A tryptophan in one of the target's helices offered a broad aromatic face to the antibody, with a short hydrophobic strand and several charged helical residues completing the site. The target was a core-binding (CB) domain-containing protein, possibly just one domain of it, and the binder was an antibody Fv.

Target sequence: MGIRKRKLTESMKLIVACYSRDQWQQLLATADDSKDLESTWEEWRENVDMWIATLKSAGADITEVSIDVDDFIEYCRIHNLPNNAETRSEYVTRIIRESA

Starting design: VH: EVQLQQSGAELVKPGASVKLSCKASGYDFTIYDMHWVKQRPGQGLEWIGLISFYDGKTYYNEKFKTRATLTVDKSSSTAYMQLSSLTSEDSAVYYCARALLYYGRANMDVWGTGTTVTVSS VL: QIVLTQSPALMAASPGEKVTITCSVSSSVISHFVHWYQQKSETSPKPWIYGASKLASGVPIRFSGSGSGTSYSLTISSLEAEDAATYYCQQSFSYPFTFGGGTKLEIK

All structures here were computer models, and all effects on binding were predicted from them, with nothing measured. Numbering runs sequentially along each chain, not by an antibody scheme. Binder residues are labelled VH or VL, and unlabelled residues belong to the target.

At the start, the tryptophan, Trp51, touched VH Tyr103, VL Ile30 and VL His32. CDR-H3 lay along the strand around Ile15, while CDR-H1 met the helix carrying Glu90, Arg94 and Arg97. Each mutant was built from and compared with the baseline, the best design up to that point.

## Mutant 1: VH 101

Phenylalanine in place of VH Leu101 improved predicted engagement of the target. The CDR-H3 leucine had rested against Met12 and Lys13 and made a backbone hydrogen bond with Ile15. In a shifted pose, the phenylalanine instead met Leu14, Val16, Trp51 and Leu55. Its larger ring probably filled this hydrophobic patch between strand and helix well. The mutant became the baseline.

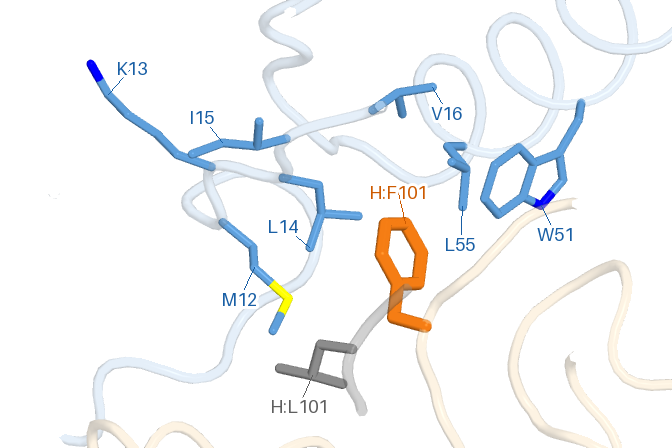
Phenylalanine in place of VH Leu101 near Leu14, Val16, Trp51 and Leu55, with the old side chain gray, the new one orange and target residues blue. Dashes in these pictures mark polar contacts in a single prediction; the description keeps to bonds found in a majority of the models.

## Mutant 2: VL 54

No effect on affinity was expected from arginine in place of VL Lys54. The CDR-L2 lysine had touched Asp36, and arginine added a salt bridge to it and a hydrogen bond to the Lys35 backbone. Meanwhile, Arg97 lost its salt bridge with VH Asp33 and its hydrogen bonds to the backbone of VH Thr30 and VH Ile31. Gains and losses may have cancelled, and the baseline stayed.

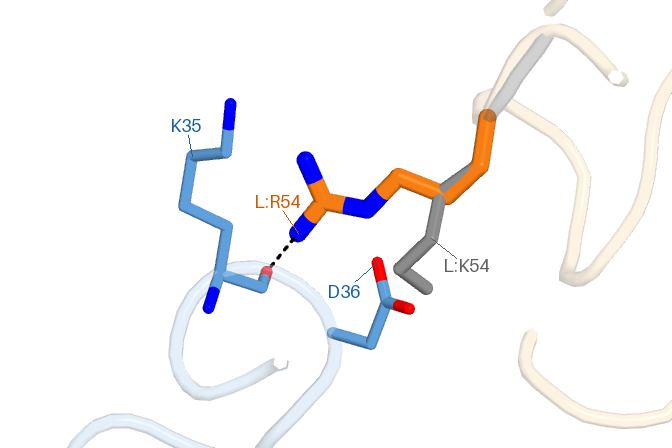
Arginine in place of VL Lys54 beside Lys35 and Asp36, with the baseline overlaid on the mutant's pose.

## Mutant 3: VH 103

With asparagine in place of VH Tyr103, the design was predicted to bind far less well than the baseline. This CDR-H3 tyrosine had hydrogen-bonded to Glu38 and Asn47 while nestling against Trp44, Val48 and Trp51. Asparagine only grazed Lys13, Leu14 and Ile15, in a different pose. A short amide presumably could not replace a ring that offered both hydrophobic surface and a far-reaching hydroxyl.

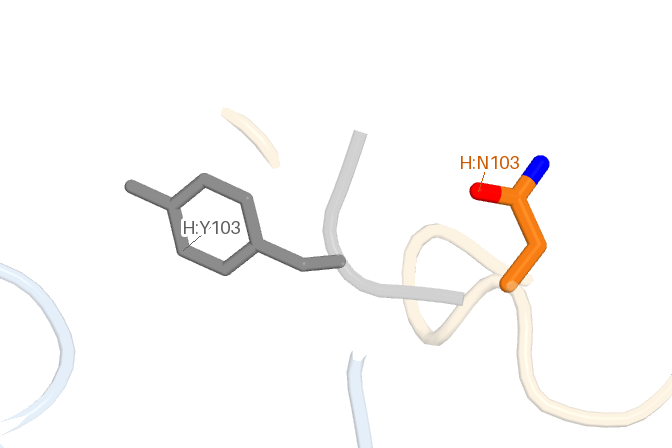
Asparagine in place of VH Tyr103, with the baseline overlaid on the mutant's pose and no target residue near enough to draw.

## Mutant 4: VH 54 and 56

Glutamate in place of VH Tyr54, together with phenylalanine in place of VH Gly56, caused a large loss in predicted engagement. In CDR-H2, the tyrosine had lain against Arg97 and hydrogen-bonded to its backbone, while the glycine had made no consistent contact. The mutant could not be placed reliably on the target. Losing the ring or crowding the loop might each have been responsible.

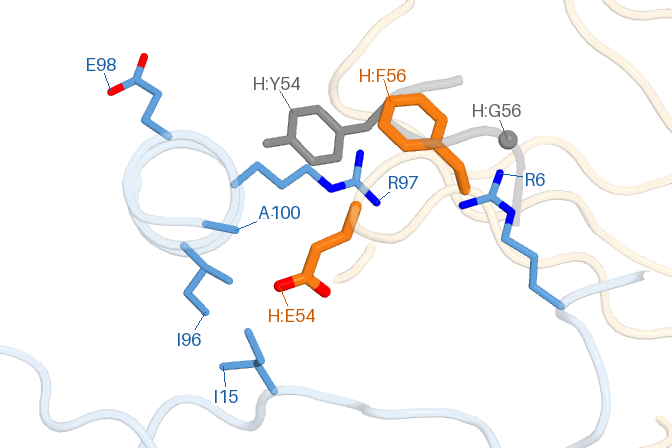
Glutamate in place of VH Tyr54 and phenylalanine in place of VH Gly56, overlaid on the baseline's pose near Ile96, Arg97, Glu98 and Ala100.

## Mutant 5: VL 32

The expected effect on affinity of leucine in place of VL His32 was strongly detrimental. The CDR-L1 histidine had hydrogen-bonded to Glu38, which leucine's side chain cannot do. Leucine leaned on Trp51 instead, and the pose shifted, separating VH Phe101 from Leu14 and VH Asp33 from Arg97. The polar contact may have helped hold the binder in register.

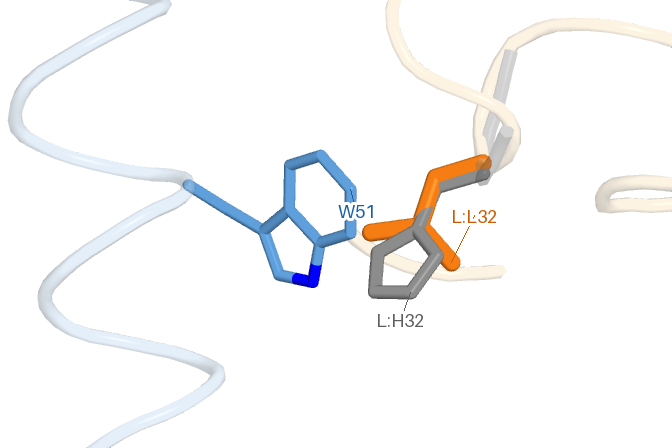
Leucine in place of VL His32 beside Trp51, with the baseline overlaid on the mutant's pose.

## Mutant 6: VH 105 and VL 93

With lysine in place of VH Arg105 and isoleucine in place of VL Phe93, the binder likely ranked below the baseline. The CDR-H3 arginine had touched Glu86, whereas lysine found no lasting partner. In CDR-L3, isoleucine kept the phenylalanine's contacts with Met50 and Trp51 and met Thr54 through a backbone hydrogen bond. The pose shifted, and VH Asp28 swapped its salt bridge from Arg94 to Arg97. The two changes' contributions could not be separated.

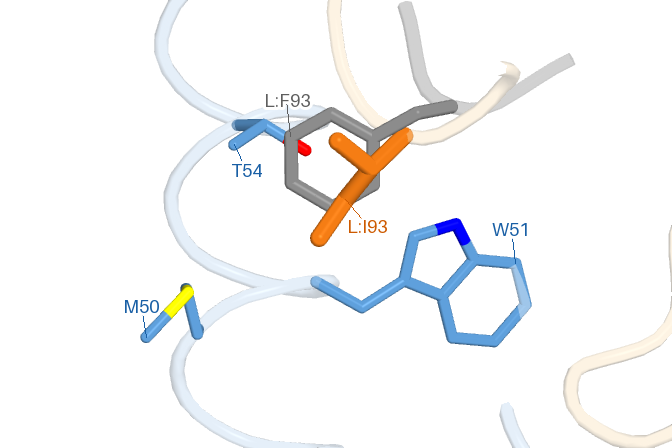
Isoleucine in place of VL Phe93, with Met50, Trp51 and Thr54.

## Mutant 7: VH 54 and 59

Predicted engagement fell sharply with tryptophan in place of VH Tyr54 and serine in place of VH Tyr59. Tryptophan still lay against Arg97 but lacked the tyrosine's hydrogen bond to its backbone. Neither residue at VH 59 made a stable contact. The VH Asp33 salt bridge and the bond from VH Tyr103 to Asn47 also disappeared. The missing hydroxyl at VH 54 was a plausible cause, though the serine could have acted indirectly.

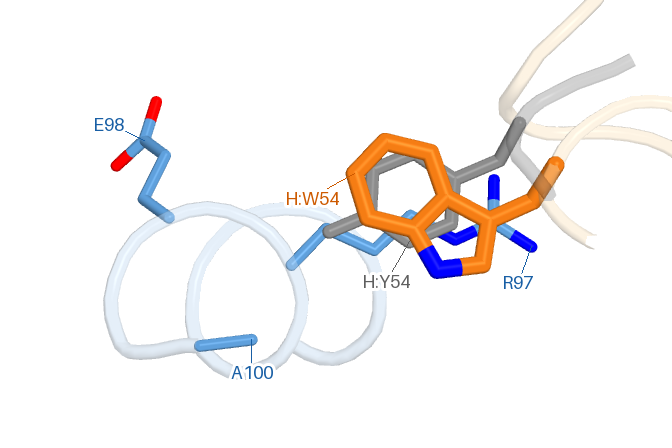
Tryptophan in place of VH Tyr54, with Arg97, Glu98 and Ala100.

## Mutant 8: VH 31 and 105

Serine in place of VH Ile31, combined with leucine in place of VH Arg105, was expected to be very damaging to affinity. The CDR-H1 isoleucine had covered Glu90, Thr93 and Arg94, and the arginine had adjoined Glu86. No trustworthy pose emerged. Serine offers little nonpolar surface and leucine no charge to complement a glutamate, so either change could have loosened the hold on this helix.

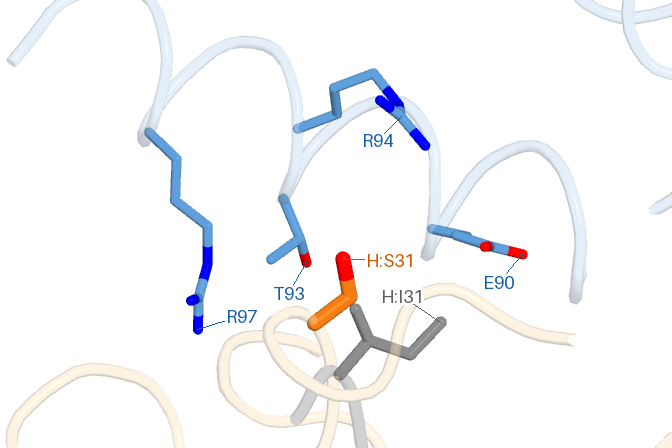
Serine in place of VH Ile31, with Glu90, Thr93, Arg94 and Arg97.

## Mutant 9: VH 33

With glycine in place of VH Asp33, the binder likely ranked alongside the baseline, which was kept. The CDR-H1 aspartate's salt bridge with Arg97 vanished, and glycine touched nothing consistently. Elsewhere, VH Leu50 and VH Lys57 reached Met12, while CDR-H3 lost contacts with Ser89 and Val92. The salt bridge seemed dispensable, perhaps because the new contacts compensated.

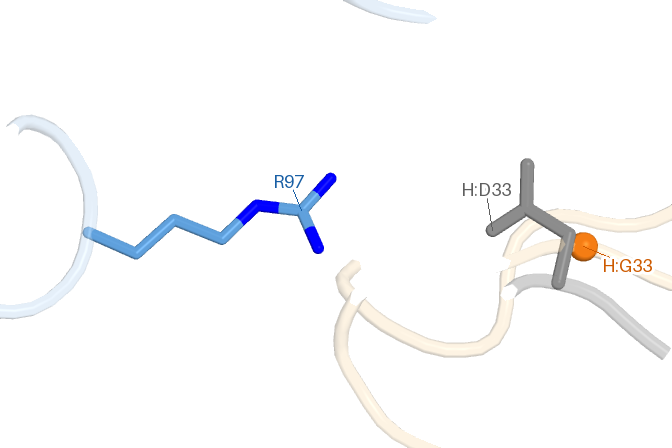
Glycine in place of VH Asp33, with Arg97.

## Mutant 10: VH 59 and 103

The outcome of serine in place of VH Tyr59 and glutamine in place of VH Tyr103 was a large loss in modelled engagement. VH 59 again had no steady partner before or after. Glutamine gave up the tyrosine's hydrogen bonds and merely brushed Ile15, Val16 and Trp51 in a different pose. The resemblance to the asparagine mutant pointed to VH 103, although the serine's share remained unknown.

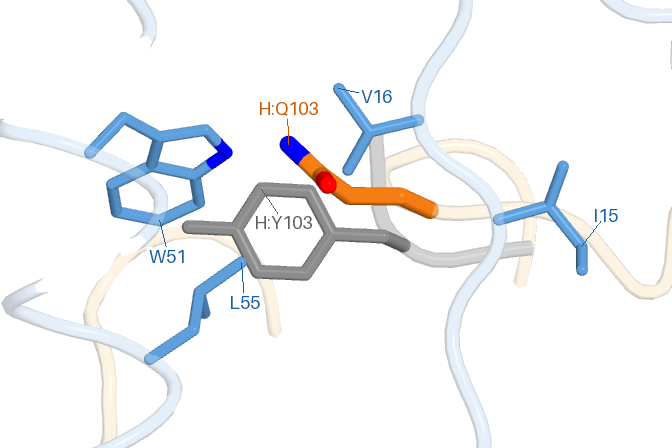
Glutamine in place of VH Tyr103 near Ile15, Val16, Trp51 and Leu55, with the baseline overlaid on the mutant's pose.

## Mutant 11: VL 30

Serine in place of VL Ile30 was predicted to lower affinity greatly. The CDR-L1 isoleucine had sat against Asn47 and Met50, on the helix bearing Trp51. Serine scarcely reached Glu43 and Asn47, and the binder adopted another pose. A small polar group probably gave too little surface to brace the loop there.

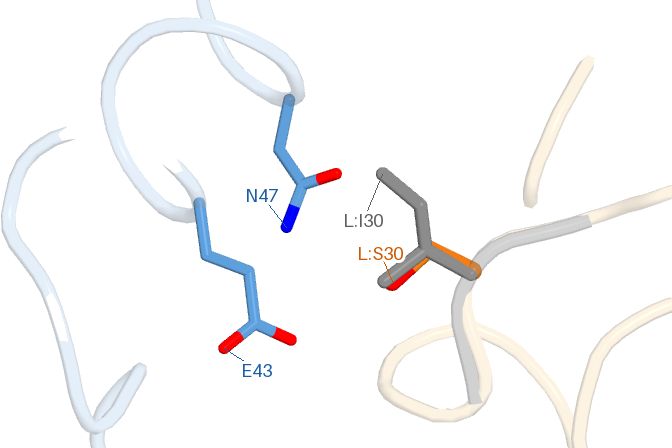
Serine in place of VL Ile30 near Glu43 and Asn47, with the baseline overlaid on the mutant's pose.

## Mutant 12: VL 33 and 54

With leucine in place of VL Phe33 and arginine in place of VL Lys54, the binder likely ranked far above the baseline. Leucine preserved CDR-L1's contact with Trp51. Arginine touched Asp36, as lysine had, and added a hydrogen bond to its backbone. VH Tyr102 gained a hydrogen bond to Tyr19, while VH Ile31 lost its backbone bond to Arg97.

Arginine alone had been neutral, so the gain probably came from leucine or from the pairing. A smaller side chain beside Trp51 may have let the surfaces settle together, but the contacts did not fully explain so large an effect. Both changes entered the baseline.

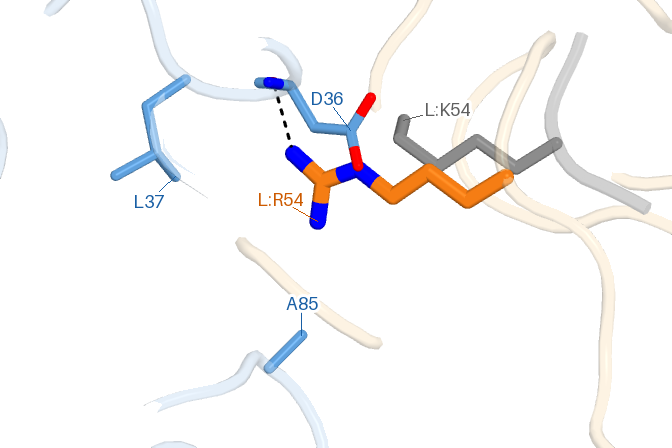
Arginine in place of VL Lys54, with Asp36, Leu37 and Ala85.

## Mutant 13: VL 30 and 54

Leucine in place of VL Ile30, with asparagine in place of VL Arg54, greatly reduced predicted engagement. Leucine met Trp51 and Thr54 instead of Asn47 and Met50, and the short asparagine lost the hydrogen bond and hardly reached Asp36. As the pose shifted, VH Phe101 left Val16 and Trp51. Side-chain shape at VL 30, reach at VL 54, or both may have mattered.

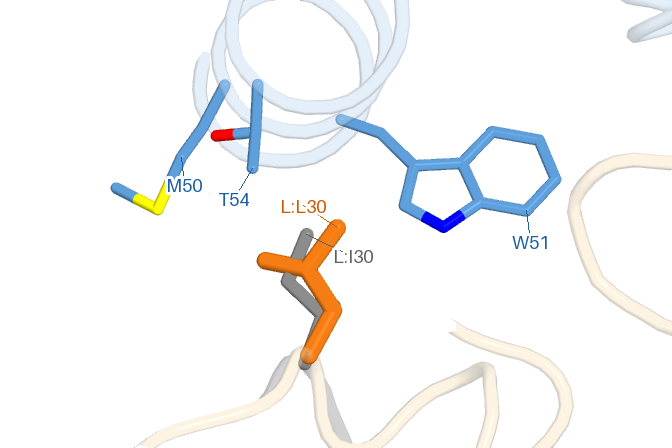
Leucine in place of VL Ile30 near Met50, Trp51 and Thr54, with the baseline overlaid on the mutant's pose.

## Mutant 14: VH 103 and VL 33

The expected effect on affinity of phenylalanine in place of VH Tyr103 and isoleucine in place of VL Leu33 was detrimental. Lacking the hydroxyl, phenylalanine lost the bonds to Glu38 and Asn47. In a shifted pose it lay against Val16, Trp51 and Leu55, while VH Phe101 left Leu14 and Val16. Isoleucine did not hold the leucine's contact with Trp51. The hydroxyl may have helped keep the two rings in separate niches, but neither change was tested alone.

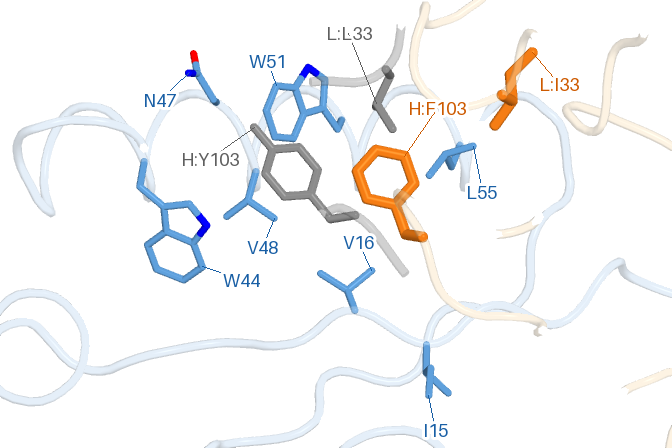
Phenylalanine in place of VH Tyr103 and isoleucine in place of VL Leu33, with Ile15, Val16, Trp44, Asn47, Val48, Trp51 and Leu55.

## Mutant 15: VL 53

With leucine in place of VL Ser53, the design fell far below the baseline in predicted binding. Neither side chain at this CDR-L2 position made a sustained target contact, so direct contacts did not explain the result. The pose nevertheless shifted, drawing VH Phe101 off Val16 and Trp51. The extra bulk may have disturbed neighboring loops.

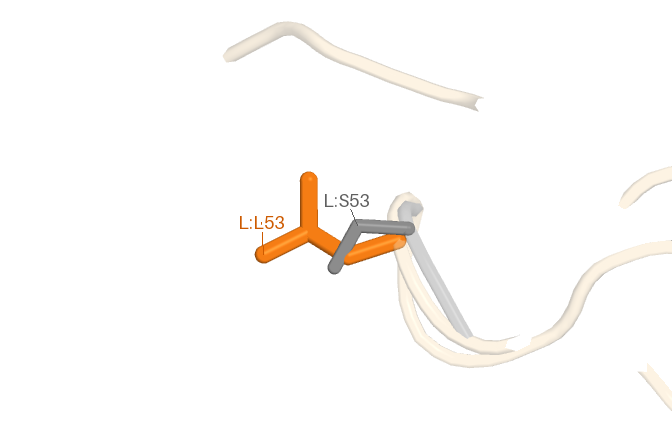
Leucine in place of VL Ser53, with the baseline overlaid on the mutant's pose and no target residue within drawing range.

## Mutant 16: VH 33

The outcome of tyrosine in place of VH Asp33 was a loss in predicted engagement. Tyrosine exchanged the Arg97 salt bridge for a contact with Leu14. VH Tyr32 moved its hydrogen bond from Glu90 to Glu86, and VH Asp28 came close to the like-charged Glu90. Since glycine had been tolerated in the earlier baseline, bulk that displaced CDR-H1 seemed a likelier cause than the missing salt bridge.

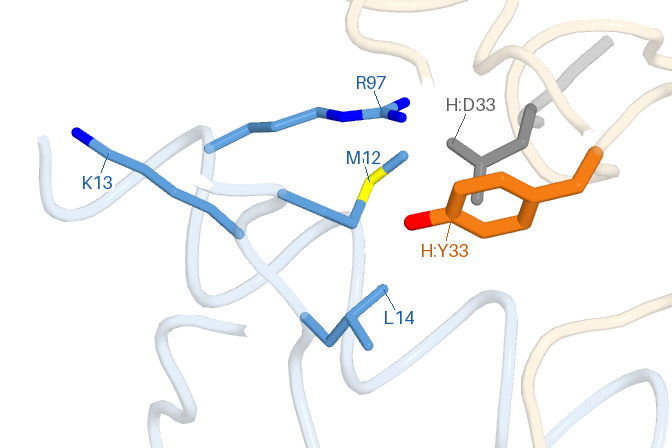
Tyrosine in place of VH Asp33, with Met12, Lys13, Leu14 and Arg97.

## What the predictions favored

The best design was mutant 12, carrying VH Phe101, VL Leu33 and VL Arg54. It had a confidently modelled interface and was predicted to bind far better than the starting design.

Final design: VH: EVQLQQSGAELVKPGASVKLSCKASGYDFTIYDMHWVKQRPGQGLEWIGLISFYDGKTYYNEKFKTRATLTVDKSSSTAYMQLSSLTSEDSAVYYCARALFYYGRANMDVWGTGTTVTVSS VL: QIVLTQSPALMAASPGEKVTITCSVSSSVISHLVHWYQQKSETSPKPWIYGASRLASGVPIRFSGSGSGTSYSLTISSLEAEDAATYYCQQSFSYPFTFGGGTKLEIK

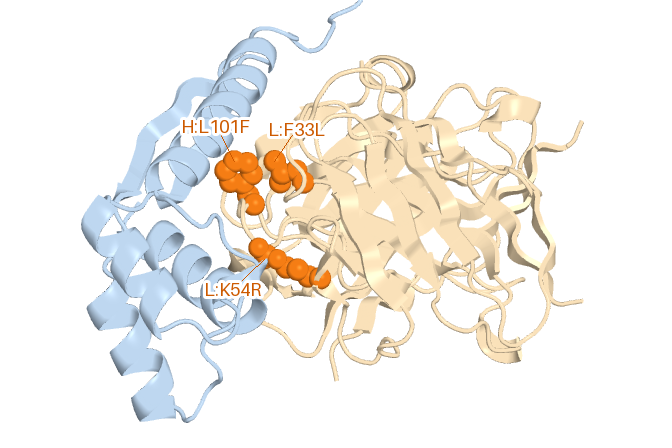
The whole final complex, with the target pale blue, the binder pale orange and the side chains that differ from the start as orange spheres.

The predictions favored surrounding Trp51 with well-fitted side chains. Phenylalanine at VH 101 filled the patch of Leu14, Val16 and Leu55, and tyrosine at VH 103 combined a ring with hydrogen bonds to Glu38 and Asn47. They also favored hydrophobic isoleucine at VL 30, hydrogen-bonding histidine at VL 32, and leucine at VL 33 paired with a long, basic arginine at VL 54, facing Asp36.

Around the helix from Glu86 to Arg97, the favored designs kept VH Ile31, VH Tyr54 and VH Arg105, though these were only ever changed in pairs, as was VL Phe93 beside Trp51. The VH Asp33 salt bridge appeared optional. The predictions argued against amides at VH 103, serine at VL 30, a nonpolar replacement for VL His32, and added bulk at VH 33 or VL 53.